A single histidine sits among tyrosines, isoleucines and charged residues on the strands that form this site on a DUF4783 domain-containing protein from Bacteroidota. The binder is a helical minibinder of 90 residues. Nothing here is assayed: all structures and effects on binding are computed.

Target sequence: MKRTLQLLLSLMMVFAVAKAADVFDDIGSAIRTGDARQIARYFNNNVDLTVFNQEEVYSKAQAEMVLKDFFSKNSPKSFTIIHRGVSKEGARYAIGTLTTTQGQNIRTYFFFKESGGMAYIQELRFEKE

Starting binder: SDEDEEFDEEELEELFPYMSEKGKRKFGSLKRAMAMYEAAEDTEEFADLRARLARRIRSLYRYLIRKYRRVRRRAEAGESPAAVAALAAA

The two are predicted to dock like this:
């Protein structure tokens, strides 16, 4: 019983760490490919989404539609995370640069919290450089 | 004048009850921007990032402090709860 419980706890710890690392990469990959649906799988019920000068709180479905429109107008060529971290309140964040096929650089910020083993994006920002 | 406003996060916390839902979300955005600014290294590599964050922090702070000081003042002057709520939401 002790050995089995310790093995299960150890496996859960490894799984939890691996899952957190995959979330940054998964969101980053979805941004790089302009995959609004894949990003939206991580949306909180309400998400603070900024596209240039338009900042609003959207439902998950509305935010996906806004992202689809954004990516149709700003086709990604590459996305590089330049900084990532954890806030004092436990939210995880990343700052990166989205380069479009038109040669524009777009500063991108995203924040997510993990709860119950799931990641939920609270804020996503796209700002012209 | 914008130069006369010292950053006072404690006062923003005191203004929280007067904030609309939009105001509270902007306050959350301010806290997140501050967290990123504090975590960013003070090096030449991150100078542009720090400058962008500082501008955003300043912009959010000015919006919140000016609007919600006004809301609090009108509430304390005895304006109706409906009028105060409308100002907060505007």

Each step modifies the incumbent, the best design so far, and is compared with it.

## Step 1: S29K and R52D

Mutant: S29K with R52D; predicted classification: affinity-neutral. On binder helix 2, S29 hydrogen-bonds to target D48. The lysine forms salt bridges with target D48 and E55 and rests against E123, though near the like-charged R125. On helix 3, the aspartate turns repulsion from target R107 into a salt bridge, but gives up the arginine's contacts with E127, K128 and E129. Gains and losses may cancel, though the pair cannot establish that. The starting design remains the incumbent.

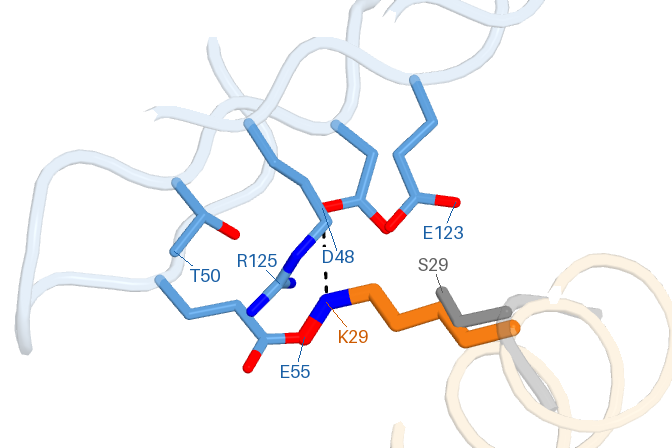
S29K, with the old side chain in gray, the new one in orange, and target D48, E55, E123 and R125 in blue. Here and below, any dashes link polar atoms that lie close in one sampled model; the description keeps to bonds found in a majority of the models.

## Step 2: S29R

Binding-wise, the S29R variant is predicted to be improved. The serine's hydrogen bond gives way to salt bridges with target D48 and E55, plus packing against E55. A long cation plausibly suits these two carboxylates well enough to offset the nearby target R125. Elsewhere, binder E38 pairs with target K88, while binder R52 loses touch with target K128 and E129. S29R is carried forward.

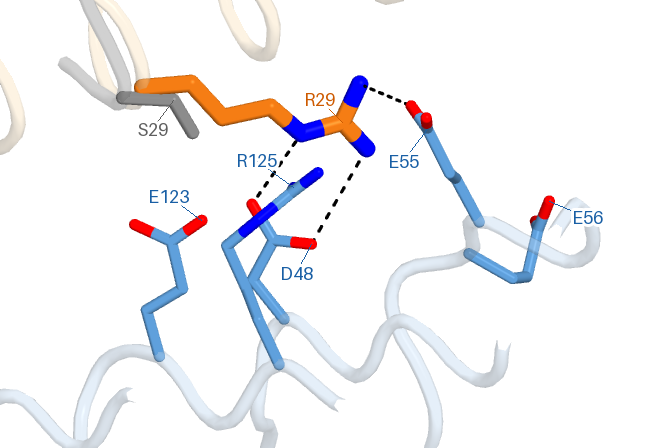
S29R beside target D48, E55, E56, E123 and R125.

## Step 3: M36L

The modelled complex with the binder bearing M36L is likely no different in strength from the incumbent's. M36, on helix 2, lies against target Y93, I95 and Y109. Leucine keeps all three and adds F111, but binder A40 and F46 lose contact with target H83. This largely aromatic patch seems to accept either nonpolar side chain. Methionine stays.

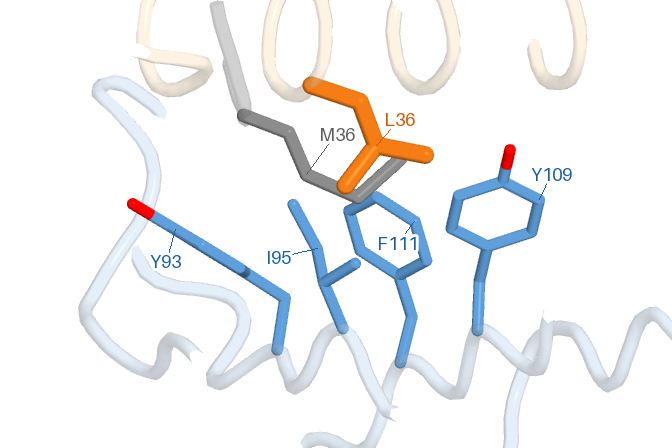
M36L with target Y93, I95, Y109 and F111.

## Step 4: M36N and L53R

Flagging M36N with L53R: predicted to be far looser than the incumbent. Before the change, binder M36 covers the target's hydrophobic patch, and L53 on helix 3 only grazes target I95 and Y109. The variant cannot be placed reliably, so its contacts are unknown. Burying an amide or a charge against nonpolar surface would carry a desolvation cost, but neither substitution can be blamed alone. Both are dropped.

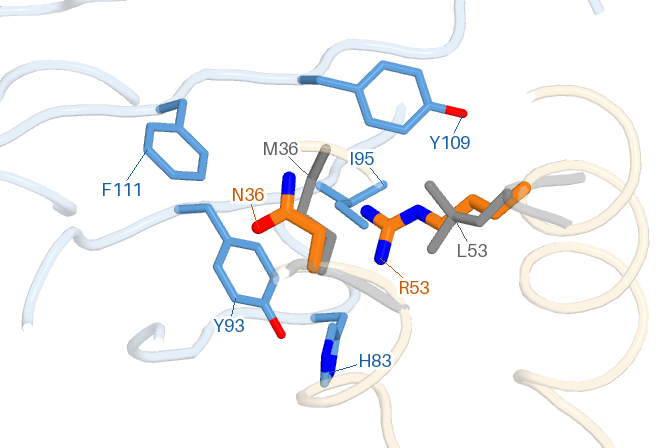
M36N and L53R laid onto the earlier design's pose, with target H83, Y93, I95, Y109 and F111.

## Step 5: A40L

In the prediction, the A40L variant looks like a far better binder than the incumbent. From a binder loop, alanine touches only target H83, whereas leucine reaches both H83 and I95. The larger side chain probably fills space at the edge of the hydrophobic patch and shields more of it from water. Binder M36 also gains target F111, although some contacts lapse, including the salt bridge from binder E38 to target K88. A40L joins S29R.

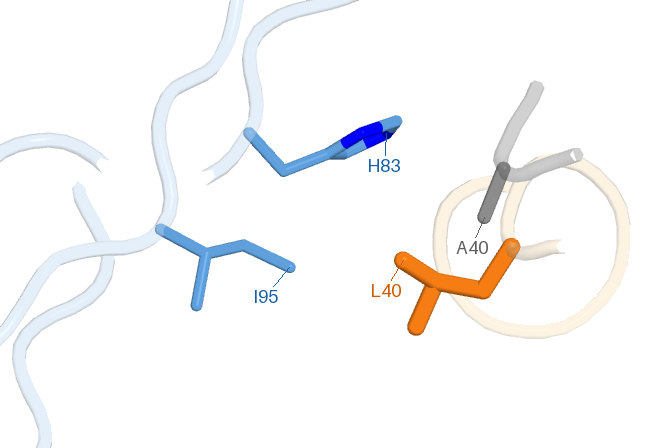
A40L next to target H83 and I95.

## Step 6: R29Y and R32F

Mutant: R29Y with R32F; predicted classification: strongly affinity-reducing. In the incumbent, these helix 2 arginines both form salt bridges with target D48. R29 also pairs with target E55, and R32 pairs with target E123 while leaning on F111. No dependable pose emerges for the variant. Neutral rings cannot replace those ion pairs, which probably explains the loss, though each position's share is unresolved. Both arginines stay.

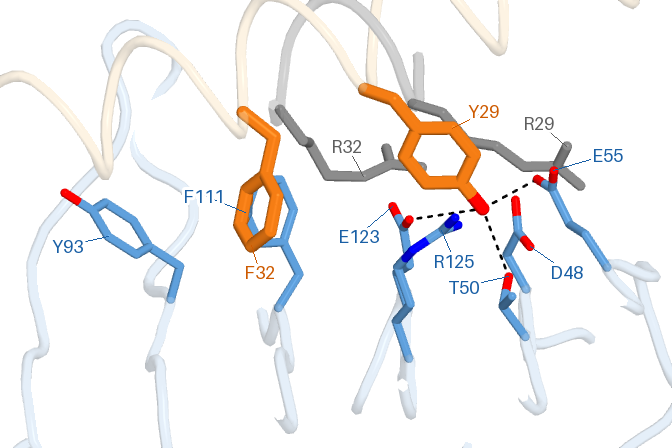
R29Y and R32F among target D48, E55, F111, E123 and R125.

## Step 7: L49V

For binding, the L49V variant is computed to be improved. On helix 3, leucine contacts target I95, R107 and Y109, and valine keeps the first two. Around it, binder F46 regains target H83, the binder's own D48 forms a salt bridge with target R107, and binder R52 settles against that same arginine. The shorter nonpolar side chain may let its neighbours seat more closely. L49V is carried forward.

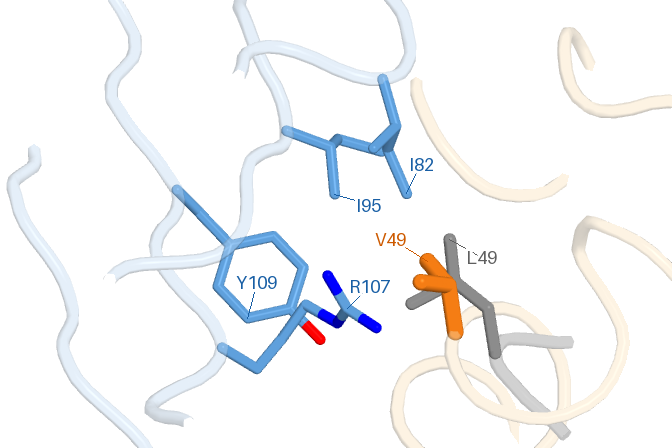
L49V with target I82, I95, R107 and Y109.

## Step 8: R56N

With R56N in the binder, the modelled complex is likely looser than with the incumbent. R56, on helix 3, forms a salt bridge with target E127 and lies along target R125 despite their like charges. Asparagine offers only a hydrogen bond to E127, and binder R29 stops packing against target D48. The arginine's reach and charge appear to be worth more than relief from the repulsion. R56 is retained.

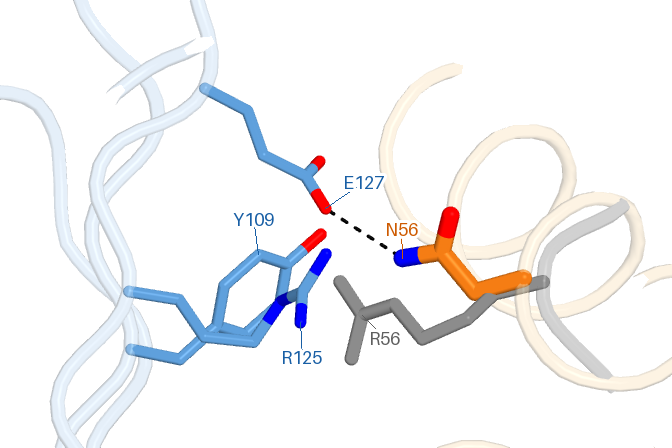
R56N near target Y109, R125 and E127.

## Step 9: V49S

Flagging V49S: by prediction, probably looser than the incumbent. Valine's packing against target I95 and R107 is exchanged for a hydrogen bond to R107, and binder R52 no longer rests on that residue. Read with step 7, this suggests that position 49 needs nonpolar surface as well as compactness. Valine stays.

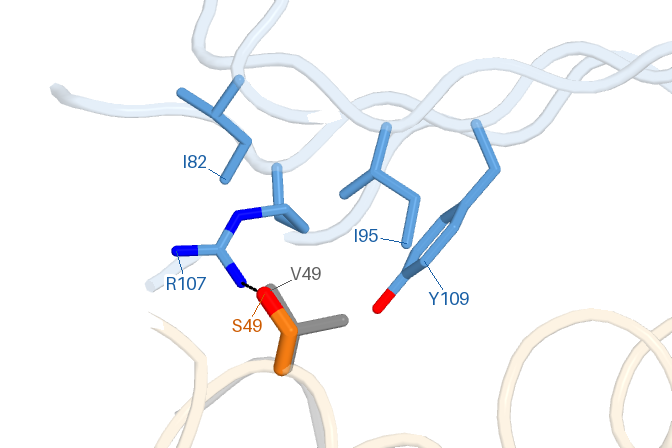
V49S alongside target I82, I95, R107 and Y109.

## Step 10: R25Y and L53W

As modelled, the variant with R25Y and L53W looks like neither a better nor a worse binder than the incumbent. On helix 2, tyrosine keeps the arginine's contact with target V57 and adds a hydrogen bond to target N46. Where leucine meets only target Y109, tryptophan hydrogen-bonds to it and also spreads onto F111 and R125. Losses elsewhere, including binder V49 against target I95 and binder D48 against target R107, may offset these additions. Neither substitution is kept.

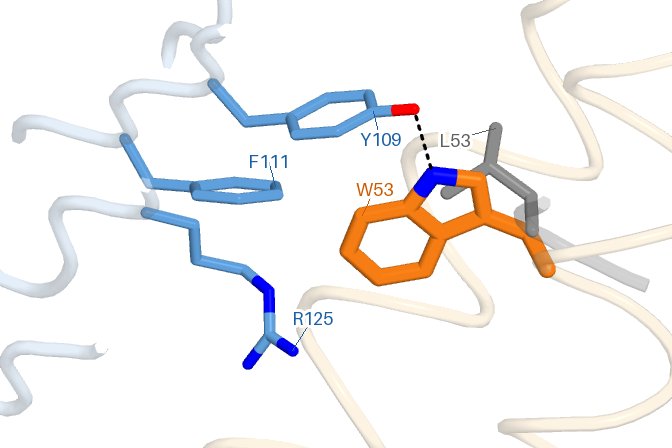
L53W with target Y109, F111 and R125.

## Step 11: A39M

Mutant: A39M; computed classification: affinity-neutral. The alanine, on helix 2, scarcely reaches target H83 and Y93. Methionine makes fuller contact with Y93, perhaps too little to repay the cost of ordering a flexible side chain. The incumbent stands.

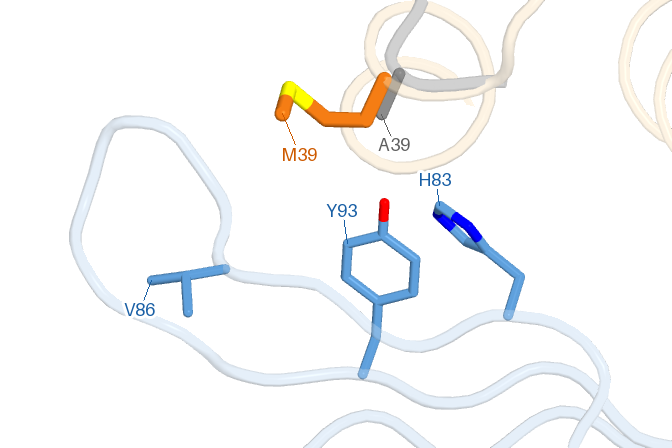
A39M near target H83, V86 and Y93.

## Step 12: R52A

Binding-wise, the R52A variant is predicted to be unchanged. The arginine has a salt bridge with target E127, a hydrogen bond to the K128 backbone, and packing against R107 and E129. Alanine loses all of these and just brushes target Y109, while binder D48 loses its bridge to target R107. Removing the repulsion between the two arginines may compensate, but the contacts do not fully explain the tie. R52A is not adopted.

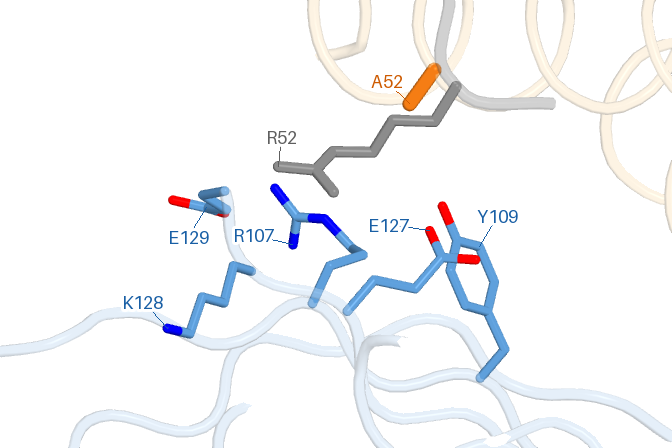
R52A with target R107, Y109, E127, K128 and E129.

## Step 13: A39V

The complex formed with the A39V binder is expected to be about as tight as the incumbent's. Like alanine, valine only skims target H83 and Y93. As with methionine, extra bulk here appears to bring no benefit. The substitution is set aside.

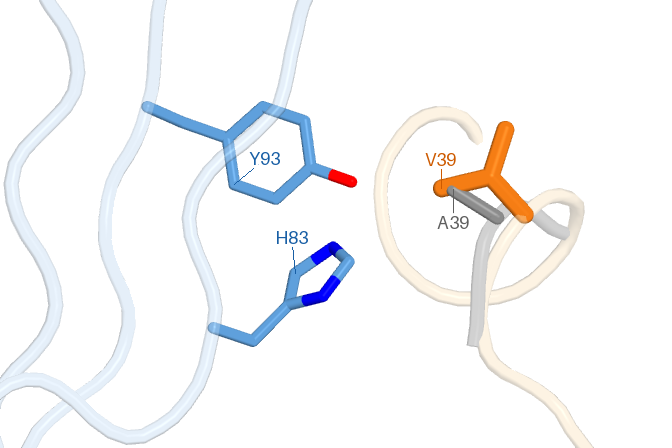
A39V beside target H83 and Y93.

## Step 14: R25A and A39G

Flagging R25A with A39G: by prediction, probably tighter than the incumbent. Position 25 gives up its packing against target V57, leaving only glancing contact with V57 and target D48. Glycine at 39 makes a backbone hydrogen bond to target H83, possibly because the main chain can approach more closely without a side chain. That bond is a plausible source of the gain, but neither substitution is tested alone. Both are carried forward.

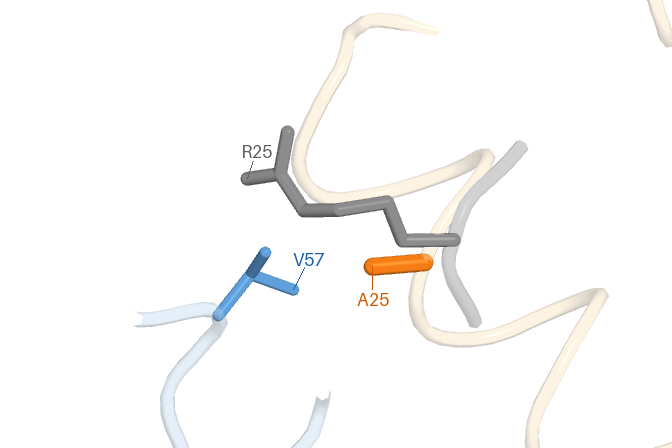
R25A next to target V57.

## Step 15: M36I

The M36I variant looks, in the model, like an equal of the incumbent. Isoleucine holds target Y93, I95 and F111 but loses the methionine's contact with Y109, and binder F46 comes away from target I82. Together with M36L, this suggests that nonpolar bulk matters more here than exact shape. Methionine remains.

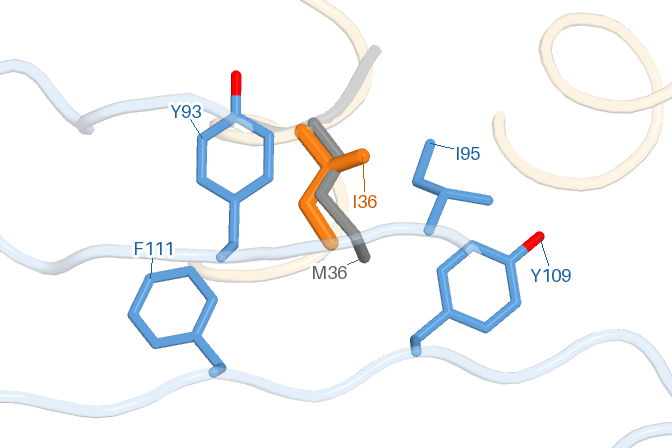
M36I among target Y93, I95, Y109 and F111.

## Step 16: F46M

Mutant: F46M; predicted classification: affinity-neutral. From a binder loop, phenylalanine lies against target I82 and H83. Methionine keeps only I82, while binder L40 loses target I95 and binder R56 stops packing against target Y109. The ring seems replaceable, though the contacts do not show why these losses are tolerated. F46M is not kept.

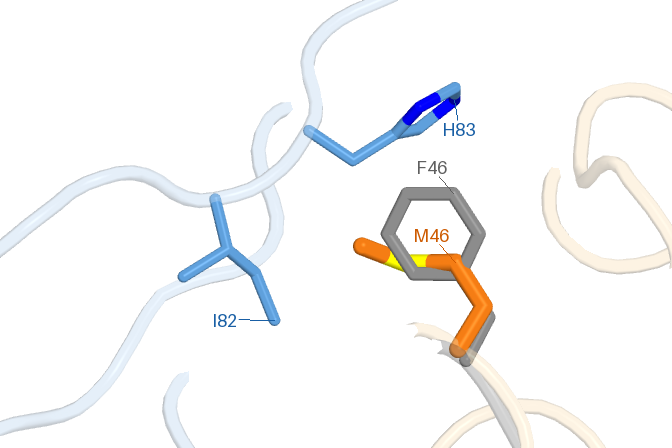
F46M with target I82 and H83.

## The resulting design

The best design carries R25A, S29R, A39G, A40L and L49V. It is predicted to bind far better than the start, and its interface is modelled with confidence.

Final binder: SDEDEEFDEEELEELFPYMSEKGKAKFGRLKRAMAMYEGLEDTEEFADVRARLARRIRSLYRYLIRKYRRVRRRAEAGESPAAVAALAAA

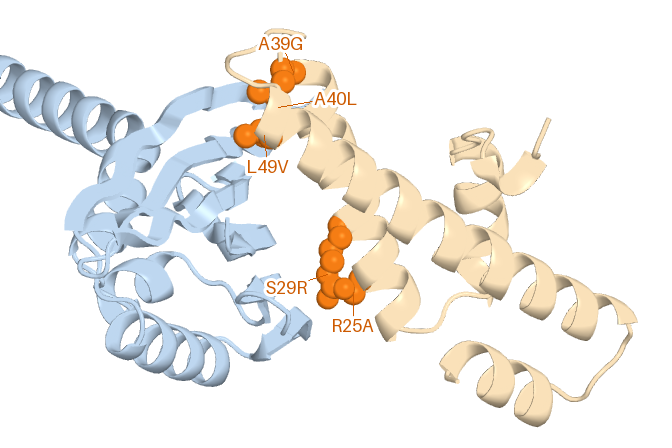
The whole final complex, with the target in pale blue, the binder in pale orange, and side chains that differ from the start as orange spheres.

## What the target asks of a binder

The predictions favor a nonpolar core flanked by arginines. Binder position 36 takes methionine, leucine or isoleucine against the target patch of Y93, I95, Y109 and F111. Leucine at 40, spanning target H83 and I95, gives the largest predicted gain. At 49, compact valine is preferred to both leucine and serine. Around this core, the favored design has arginines at 29 and 32 facing target D48, E55 and E123, and another at 56 reaching target E127.

Alanine at 25 and glycine at 39 are favored as a pair, with the glycine backbone bonding to target H83. Other binder positions are more permissive: 46 accepts methionine, 52 accepts alanine, and 53 accepts tryptophan when accompanied by R25Y. Added contacts alone do not guarantee a predicted gain.

The predictions disfavor polar side chains in the core, whether serine at 49 or asparagine at 36 combined with arginine at 53. They also disfavor removing the charges that face the target's acidic residues, whether by placing aromatic rings at both 29 and 32 or asparagine at 56.